Designing a minibinder against fluoroacetate dehalogenase

The target is fluoroacetate dehalogenase from Pseudomonadota.

Target sequence: MTAVLGSPSFGFRSPDAVLGMMLLDIAPTLAMYRQTNEAFARAYWHWFTLIRPTPFPETLIESDPELYLRSVMGARSAGMKPFTPEVLAEYQRCLSLPGTAYGICEDYRASAGIDLEHDEEDIRQGNHLTCPLMALWGKNGAIEQCFEPLNEWKKVAAQVEGKAMPSGHYIAEEVPELLIAEALSFFSSINDL

Starting binder sequence: MKKELNFMIIFQNGPFPKGFYIKLSPDGIEMSEDFYSKKSKEVFKRIAEELEKRYEKKEKEKK

Predicted structure:
């Protein structure tokens, strides 16, 4: 229902106008699936595992939620360094709530299914996101290694800018002051703030 | 008749896809409170609060 793993169709179908959008370490989901290579598959194994039919991926998560978290979050270039024990405990608590594993898998299933169909249709119709977009991604991460994020976002949006940040996947945790500066500059320019 | 969302930041920190949104209006600022990382929550809150200050200043200058 609300899978937003880099699908531009969320912006087309929002009941409210979005005046500006910042995307952190995300390329369009359609591009990421269609251009999958070995490096991407190794880094993003969960994108292919969590879309398997219920109950297999849910059982995988629920059998050892802490191991699942480390396997996904720790596989990025910065390992577990961006996260304190307190943050990890909160993620583990949320992940262990009844129905959460199912909800996560349903979000990924929608991203690999209906969201791709919507994105393909929008491309056929020539639909573009009209608000300004800023894509920021980690220099040391899979998006940089595997994709050309500005080129891909420009295929589905009229106004795109952005750059690689000196970080891995977790931009807010790894380079917080740089992210704040970029966000303030970008969003302020949209409303002349 | 719904008020518009102004800005979004879309990210995936932790096991969930998430969005942080900021809405600026004459009635004030609204922002999402649903974060999973304490550090990322603080970062996005700082962005929202500074944008609120700038928005309030701009609204005062219109009057």
């Amino acid at each position: 229902m609300t899978a937003v793993l880099g699908s531009p169709s969320f912006g087309f179908r929002s009941p409210d106008a979005v005046l500006g959008m910042m995307l952190l370490d995300i390329a369009p989901t359609l591009a990421m699936y269609r251009q999958t290579n070995e490096a991407f598959a190794r880094a993003y194994w969960h994108w292919f595992t969590l879309i398997r039919p219920t109950p297999f991926p849910e059982t995988l998560i629920e059998s050892d939620p802490e191991l699942y978290l480390r396997s996904v979050m720790g596989a990025r270039s910065a390992g577990m360094k961006p996260f304190t024990p307190e943050v990890l405990a909160e993620y583990q608590r949320c992940l262990s709530l009844p129905g959460t594993a199912y909800g996560i898998c349903e979000d990924y299933r929608a991203s690999a299914g209906i969201d791709l169909e919507h994105d393909e249709e929008d491309i056929r119709q020539g639909n573009h996101l009209t608000c300004p977009l800023m894509a920021l991604w980690g220099k040391n991460g899979a998006i940089e290694q595997c994709f050309e994020p500005l080129n891909e976002w420009k295929k589905v949006a009229a106004q795109v800018e952005g750059k690689a940040m000196p970080s891995g996947h977790y931009i807010a945790e790894e380079v917080p002051e740089l992210l704040i500066a970029e966000a303030l500059s970008f969003f302020s320019s949209i409303n002349d703030l | 008749m719904k008020k518009e969302l102004n800005f979004m930041i879309i990210f995936q920190n932790g096991p969930f896809p998430k969005g942080f949104y900021i809405k600026l209006s004459p009635d004030g600022i609204e922002m999402s409170e649903d974060f999973y990382s304490k550090k990322s929550k603080e970062v996005f809150k700082r962005i929202a609060e500074e944008l609120e200050k700038r928005y309030e200043k701009k609204e005062k200058e219109k009057k």

Every structure and binding outcome here is a computed prediction, with no affinity measurement behind it.

Round 1. We begin with Q12D, on the binder's first strand, where the backbone of Q12 hydrogen bonds to target H169. Predicted binding is about the same, so the starting design remains our parent sequence. The aspartate keeps that bond, touches target L5 and forms a salt bridge with target R76. The cost of stripping water from the charges may offset their attraction.

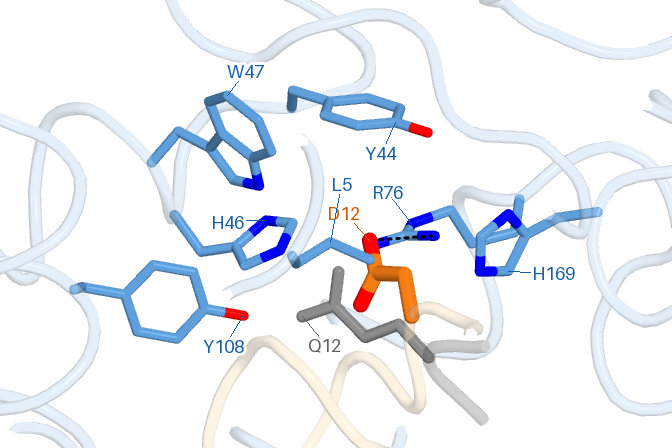
Q12D near target L5, R76 and H169, with the old side chain gray, the new one orange and target residues blue. These views use one predicted model apiece and draw its polar contacts as dashes; a bond that most other predictions lack is treated as absent in the text.

Round 2. E50S shortens a residue on the binder's helix that rests against target L184. The variant performs on a par with the parent sequence in silico and is not kept. Serine still reaches L184, which suggests that glutamate's length and charge add little here.

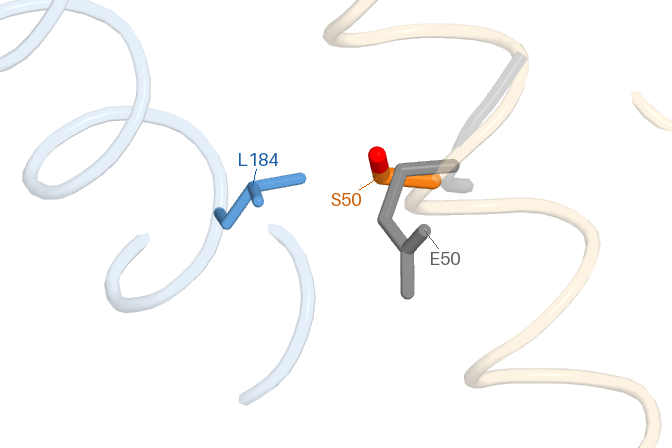
E50S beside target L184.

Round 3. R46H/I47M/L51M changes three helix residues. R46 forms a salt bridge with target E177 and lies against I180, I47 contacts target I180 and A183, and L51 contacts target L184 and F187. The result is a large predicted loss, and we discard all three. H46 has no stable contact, M47 adds target L179, and M51 retains only F187. The missing salt bridge is a plausible cause, but we cannot separate the mutations.

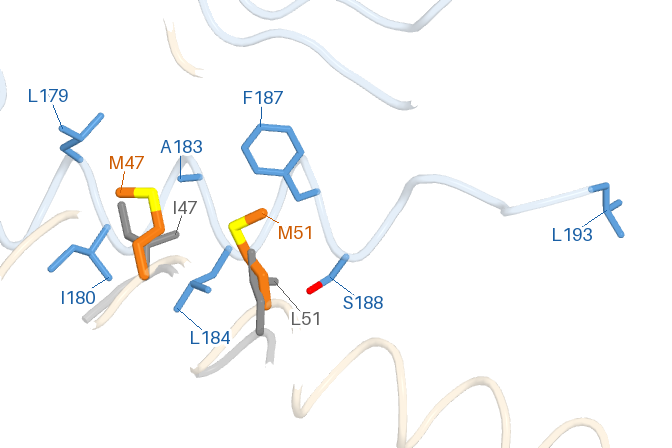
I47M and L51M among target L179, I180, A183, L184 and F187.

Round 4. Next is L5F/N13S/L51M. On the first strand, binder L5 only grazes target L19 and N13 lies against target Y170; on the helix, L51 meets target L184 and F187. Predicted affinity hardly moves, and the parent sequence stays. F5 reaches target L193, S13 hydrogen bonds to target Y91, and M51 keeps both partners while adding L193. Methionine is tolerable at 51 in this company, which shifts suspicion for the previous loss toward positions 46 and 47.

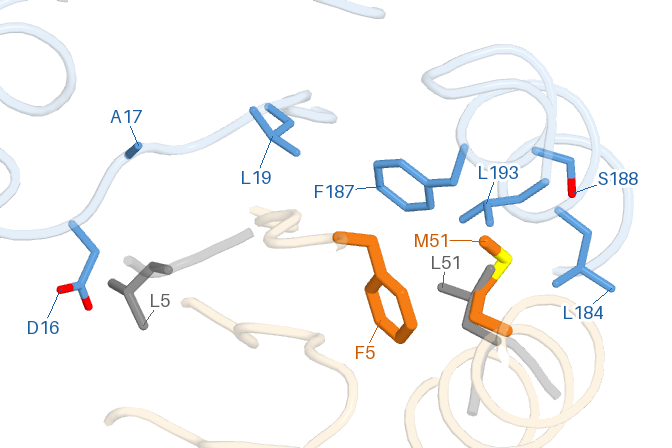
L5F and L51M with target L19, L184, F187 and L193.

Round 5. F7Q replaces a first-strand ring that sits against target L19, F187 and I190. This design is predicted to bind more weakly, and we drop it. Glutamine touches target A17 and makes a backbone hydrogen bond with L19, but gives up the ring's hydrophobic packing. A polar amide is probably a poor cover for that greasy patch.

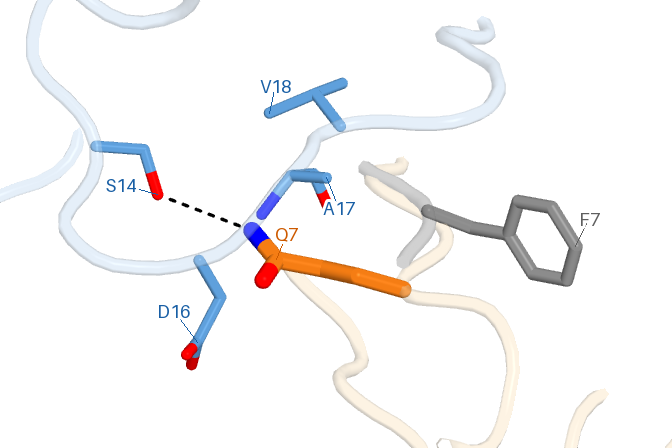
F7Q near target D16, A17 and V18, with the parent binder superimposed on the variant's pose.

Round 6. With L51V, we return to the helix leucine that contacts target L184 and F187. It underperforms in silico, so leucine stays. Valine touches only F187, and binder R54 loses target L193. Valine is shorter than leucine or methionine and less comfortable in a helix, and either property could explain the result.

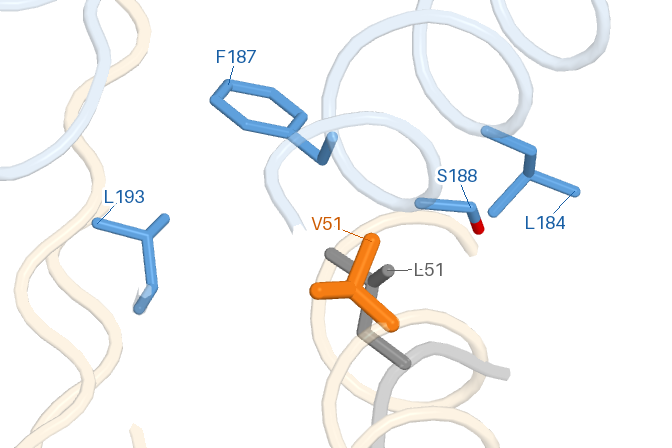
L51V facing target L184, F187, S188 and L193.

Round 7. I9W enlarges a first-strand residue nestled against target L24 and F187. We get a predicted loss and set the mutation aside. Tryptophan keeps both partners and adds target M22 and A183, while binder F16 loses target I104. The bulky ring may crowd the interface and disturb packing elsewhere, so touching more residues need not help.

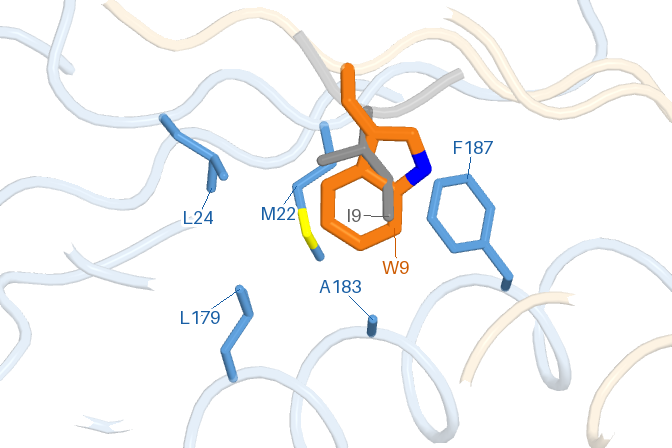
I9W among target M22, L24, A183 and F187.

Round 8. Now consider K3D/L5E/P15L. Binder K3 has no lasting target contact, L5 skims target L19, and P15, in the loop between the binder's strands, fits against target L69, Y91 and L95. The variant is predicted to bind more weakly and is not carried forward. The binder shifts, L15 contacts target M73 instead, and binder F7 leaves target F187; the new acids make almost no contact. Proline may hold the loop in shape, although the added negative charge could also be responsible.

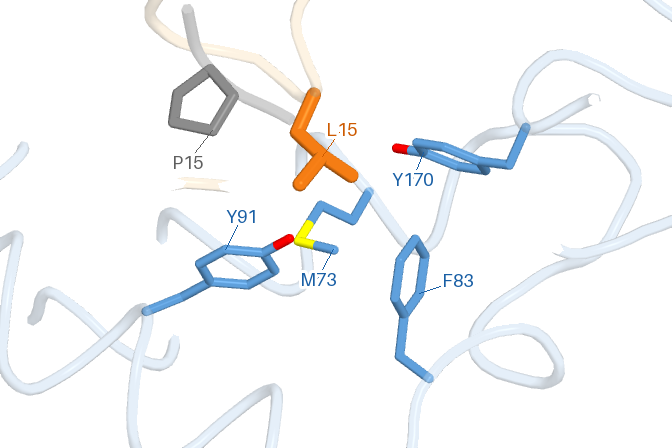
P15L near target M73, Y91 and Y170, with the parent binder overlaid on the variant's pose.

Round 9. P17V changes a proline on the binder's second strand that touches target L5. This is a predicted gain, and the variant becomes the parent sequence. Valine contacts target V4 as well as L5, and binder Q12 now hydrogen bonds to the backbone of target L24 and lies against H169 and Y170. Valine suits strands and restores the backbone NH that proline lacks, so it may help the binder settle into place.

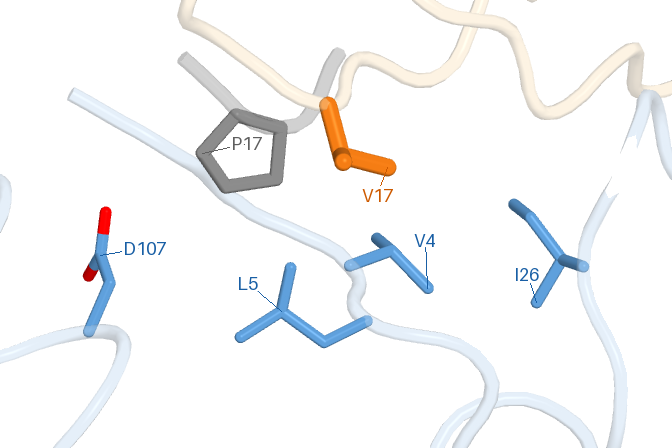
P17V with target V4, L5, I26 and D107.

Round 10. On that background we try M8A/N13E/Y36L. Binder M8 touches target M21 and makes backbone hydrogen bonds with G20 and M22, N13 now hydrogen bonds to target Y91, and Y36, in the loop before the helix, has no consistent contact. The trio outperforms the parent sequence in silico, and all three mutations are carried forward. A8 preserves the backbone bonds, E13 rests on Y91, and L36 settles against target E90, Y91 and C94. That new packing is an appealing explanation, but no variant isolates it.

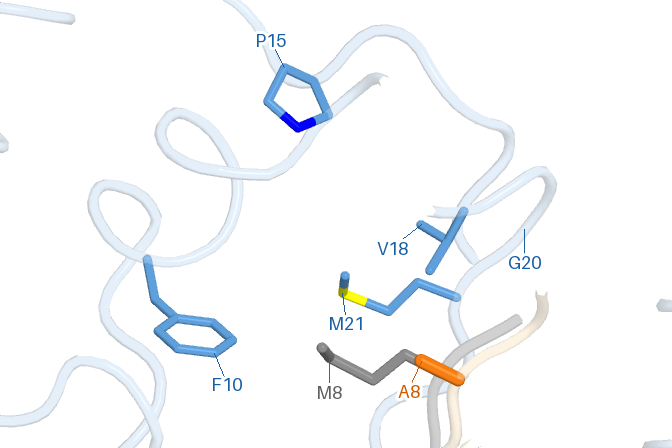
M8A near target F10, V18, G20 and M21.

Round 11. N6D puts a charge on a first-strand residue that touches target V18 and pairs with the backbone of L19. Binding is predicted to be weaker, so asparagine stays. Aspartate keeps the backbone bond but loses V18, and binder Q12 gives up its bond to target L24. Target D16 is nearby, so repulsion between the acids may contribute.

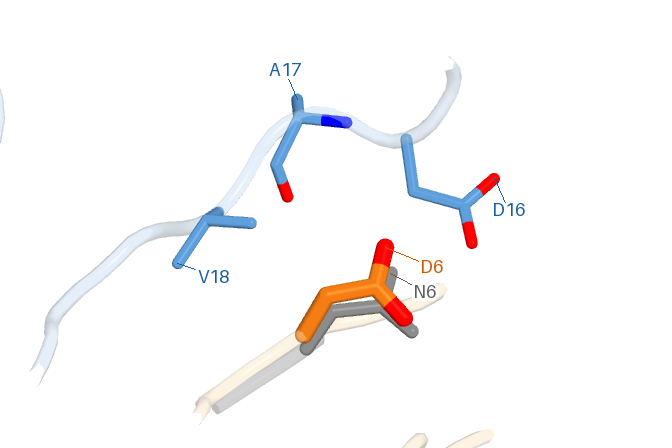
N6D beside target D16, A17 and V18.

Round 12. F7Y adds a hydroxyl to the binder ring lying on target L19 and F187. The prediction is essentially unchanged, and we keep phenylalanine. Tyrosine holds both contacts and hydrogen bonds to target N191. Set beside glutamine, this suggests that the ring matters and the extra bond adds little.

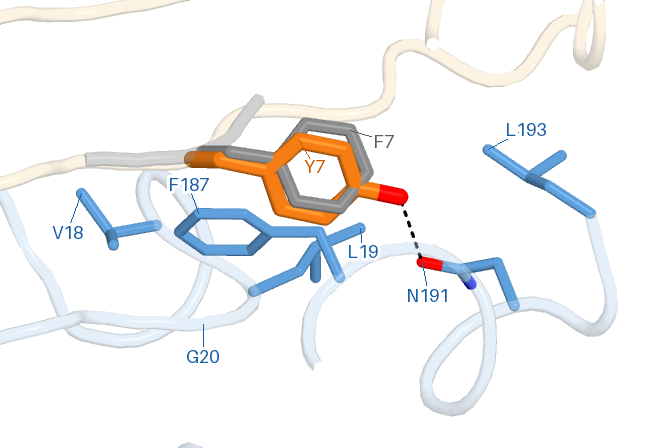
F7Y with target L19, F187, N191 and L193.

Round 13. Y21R alters a second-strand residue that only brushes target F10. It makes no appreciable difference in silico, and the parent sequence stands. Arginine comes close to target F10, S14, D16 and V18 without engaging any firmly, so this position seems peripheral.

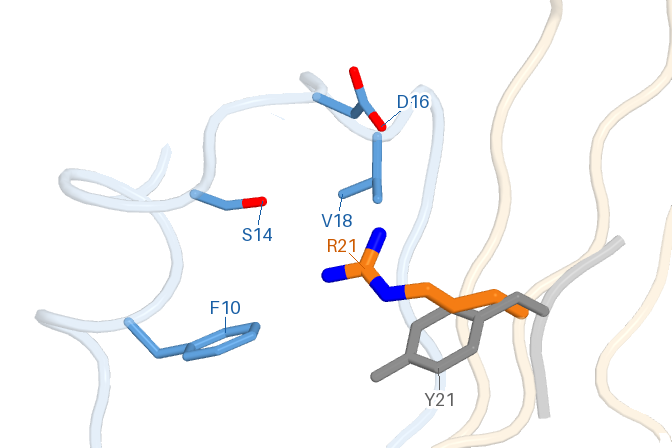
Y21R near target F10, S14, D16 and V18.

Round 14. V17I adds a carbon to the second-strand valine that contacts target L5. Predicted binding holds level, and valine stays. Isoleucine meets the same leucine. Both side chains are beta-branched and favor strands, which may matter more here than exact size.

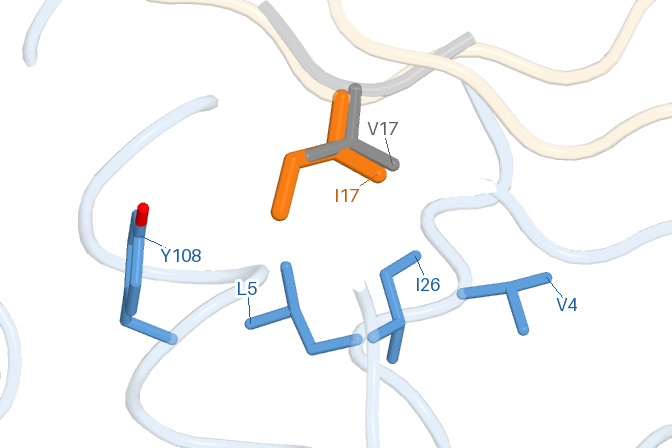
V17I with target V4, L5 and I26.

Round 15. We combine N6D/P15I/F35L. Binder N6 contacts target V18 and L19, P15 sits against target L69, Y91 and L95, and loop residue F35 has no regular partner. The design is predicted to bind much more weakly and is discarded. The binder moves, breaking the backbone bonds from its A8 to target G20 and M22. D6 pairs with target A17 and L19, I15 touches target M73 and Y91, and the backbone of L35 bonds to Y91. N6D was unfavorable alone, and both designs replacing P15 shift position, which implicates the proline without proving its role.

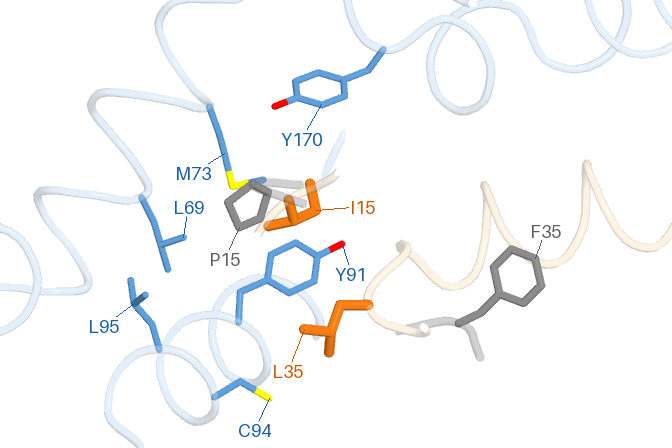
P15I and F35L near target L69, M73, Y91, C94 and L95.

Round 16. We revisit Q12D, now that binder Q12 bonds to the backbone of target L24 and lies against H169 and Y170. Again the variant ties with the parent sequence in silico and is not adopted. Aspartate forms a salt bridge with target R76 and a hydrogen bond with H169, apparently trading one set of polar contacts for an equivalent one.

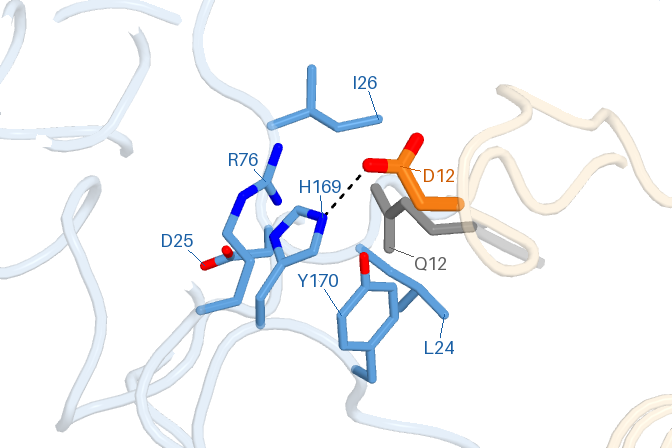
Q12D among target L24, R76, H169 and Y170.

Round 17. K38E reverses a charge at the start of the binder's helix, where lysine makes no persistent target contact. We see neither a predicted gain nor a loss, and lysine stays. Glutamate finds no partner either, as we would expect of a position facing solvent.

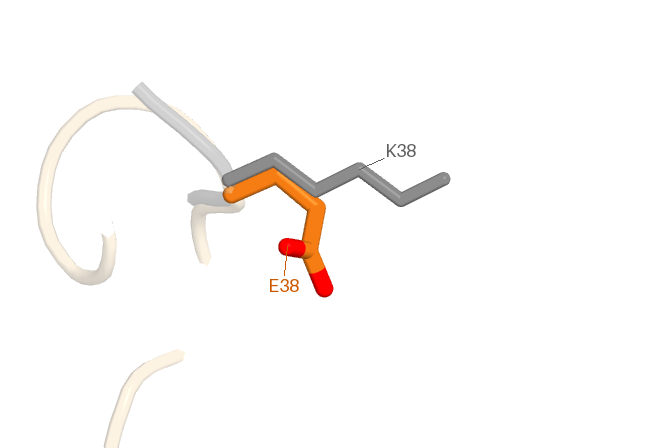
K38E, with no target residue close enough to be drawn.

Round 18. F20V shrinks a second-strand residue that has no stable contact with the target. Predicted affinity is much the same, so the parent sequence is retained. Valine also stays clear of the target, and the contacts gained and lost along the binder's helix have no evident net effect.

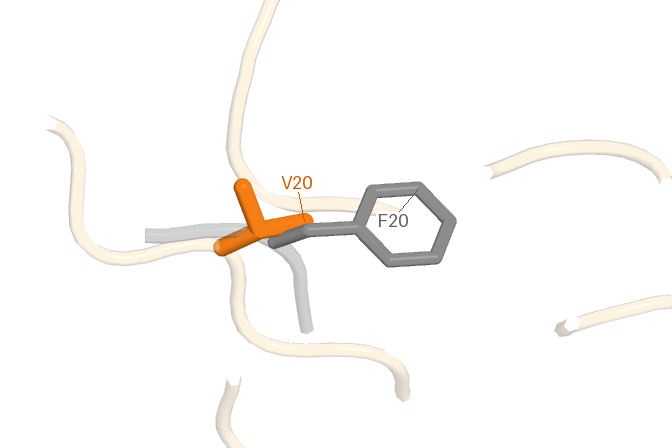
F20V, with no target residue within drawing range.

The best design is the one from round 10. It carries M8A/N13E/P17V/Y36L and is predicted to bind more tightly than the start, with a confidently modelled interface.

Final binder sequence: MKKELNFAIIFQEGPFVKGFYIKLSPDGIEMSEDFLSKKSKEVFKRIAEELEKRYEKKEKEKK

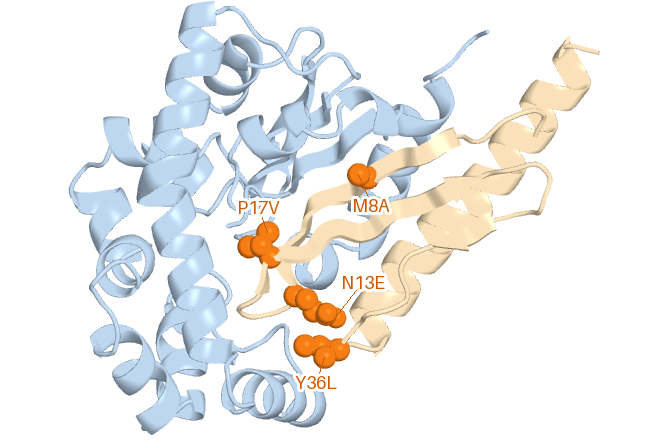
The final complex, with the target pale blue, the binder pale orange and side chains that differ from the start as orange spheres.

So what does this target want? The predictions favor a binder strand whose positions 6, 8 and 10 pair with the backbone of target L19, G20, M22 and L24. Along it, they favor a neutral asparagine at 6, an aromatic ring at 7 over target L19 and F187, and a moderately sized hydrophobe at 9. Beyond that strand, they favor keeping P15 against target L69, Y91 and L95, with valine or isoleucine at 17 beside target L5. Leucine at 36, against target Y91 and C94, belongs to a favorable trio with A8 and E13.

On the binder's helix, the predictions favor retaining R46 opposite target E177 and I47 against target I180 and A183, though these were only changed together, and leucine or perhaps methionine at 51 against target F187. Binder positions 12, 20, 21, 38 and 50 tolerate the substitutions tried. The changes to avoid, on this computed evidence, are an acid at 6, loss of the ring at 7, tryptophan at 9, valine at 51 and, less certainly, replacing the proline at 15.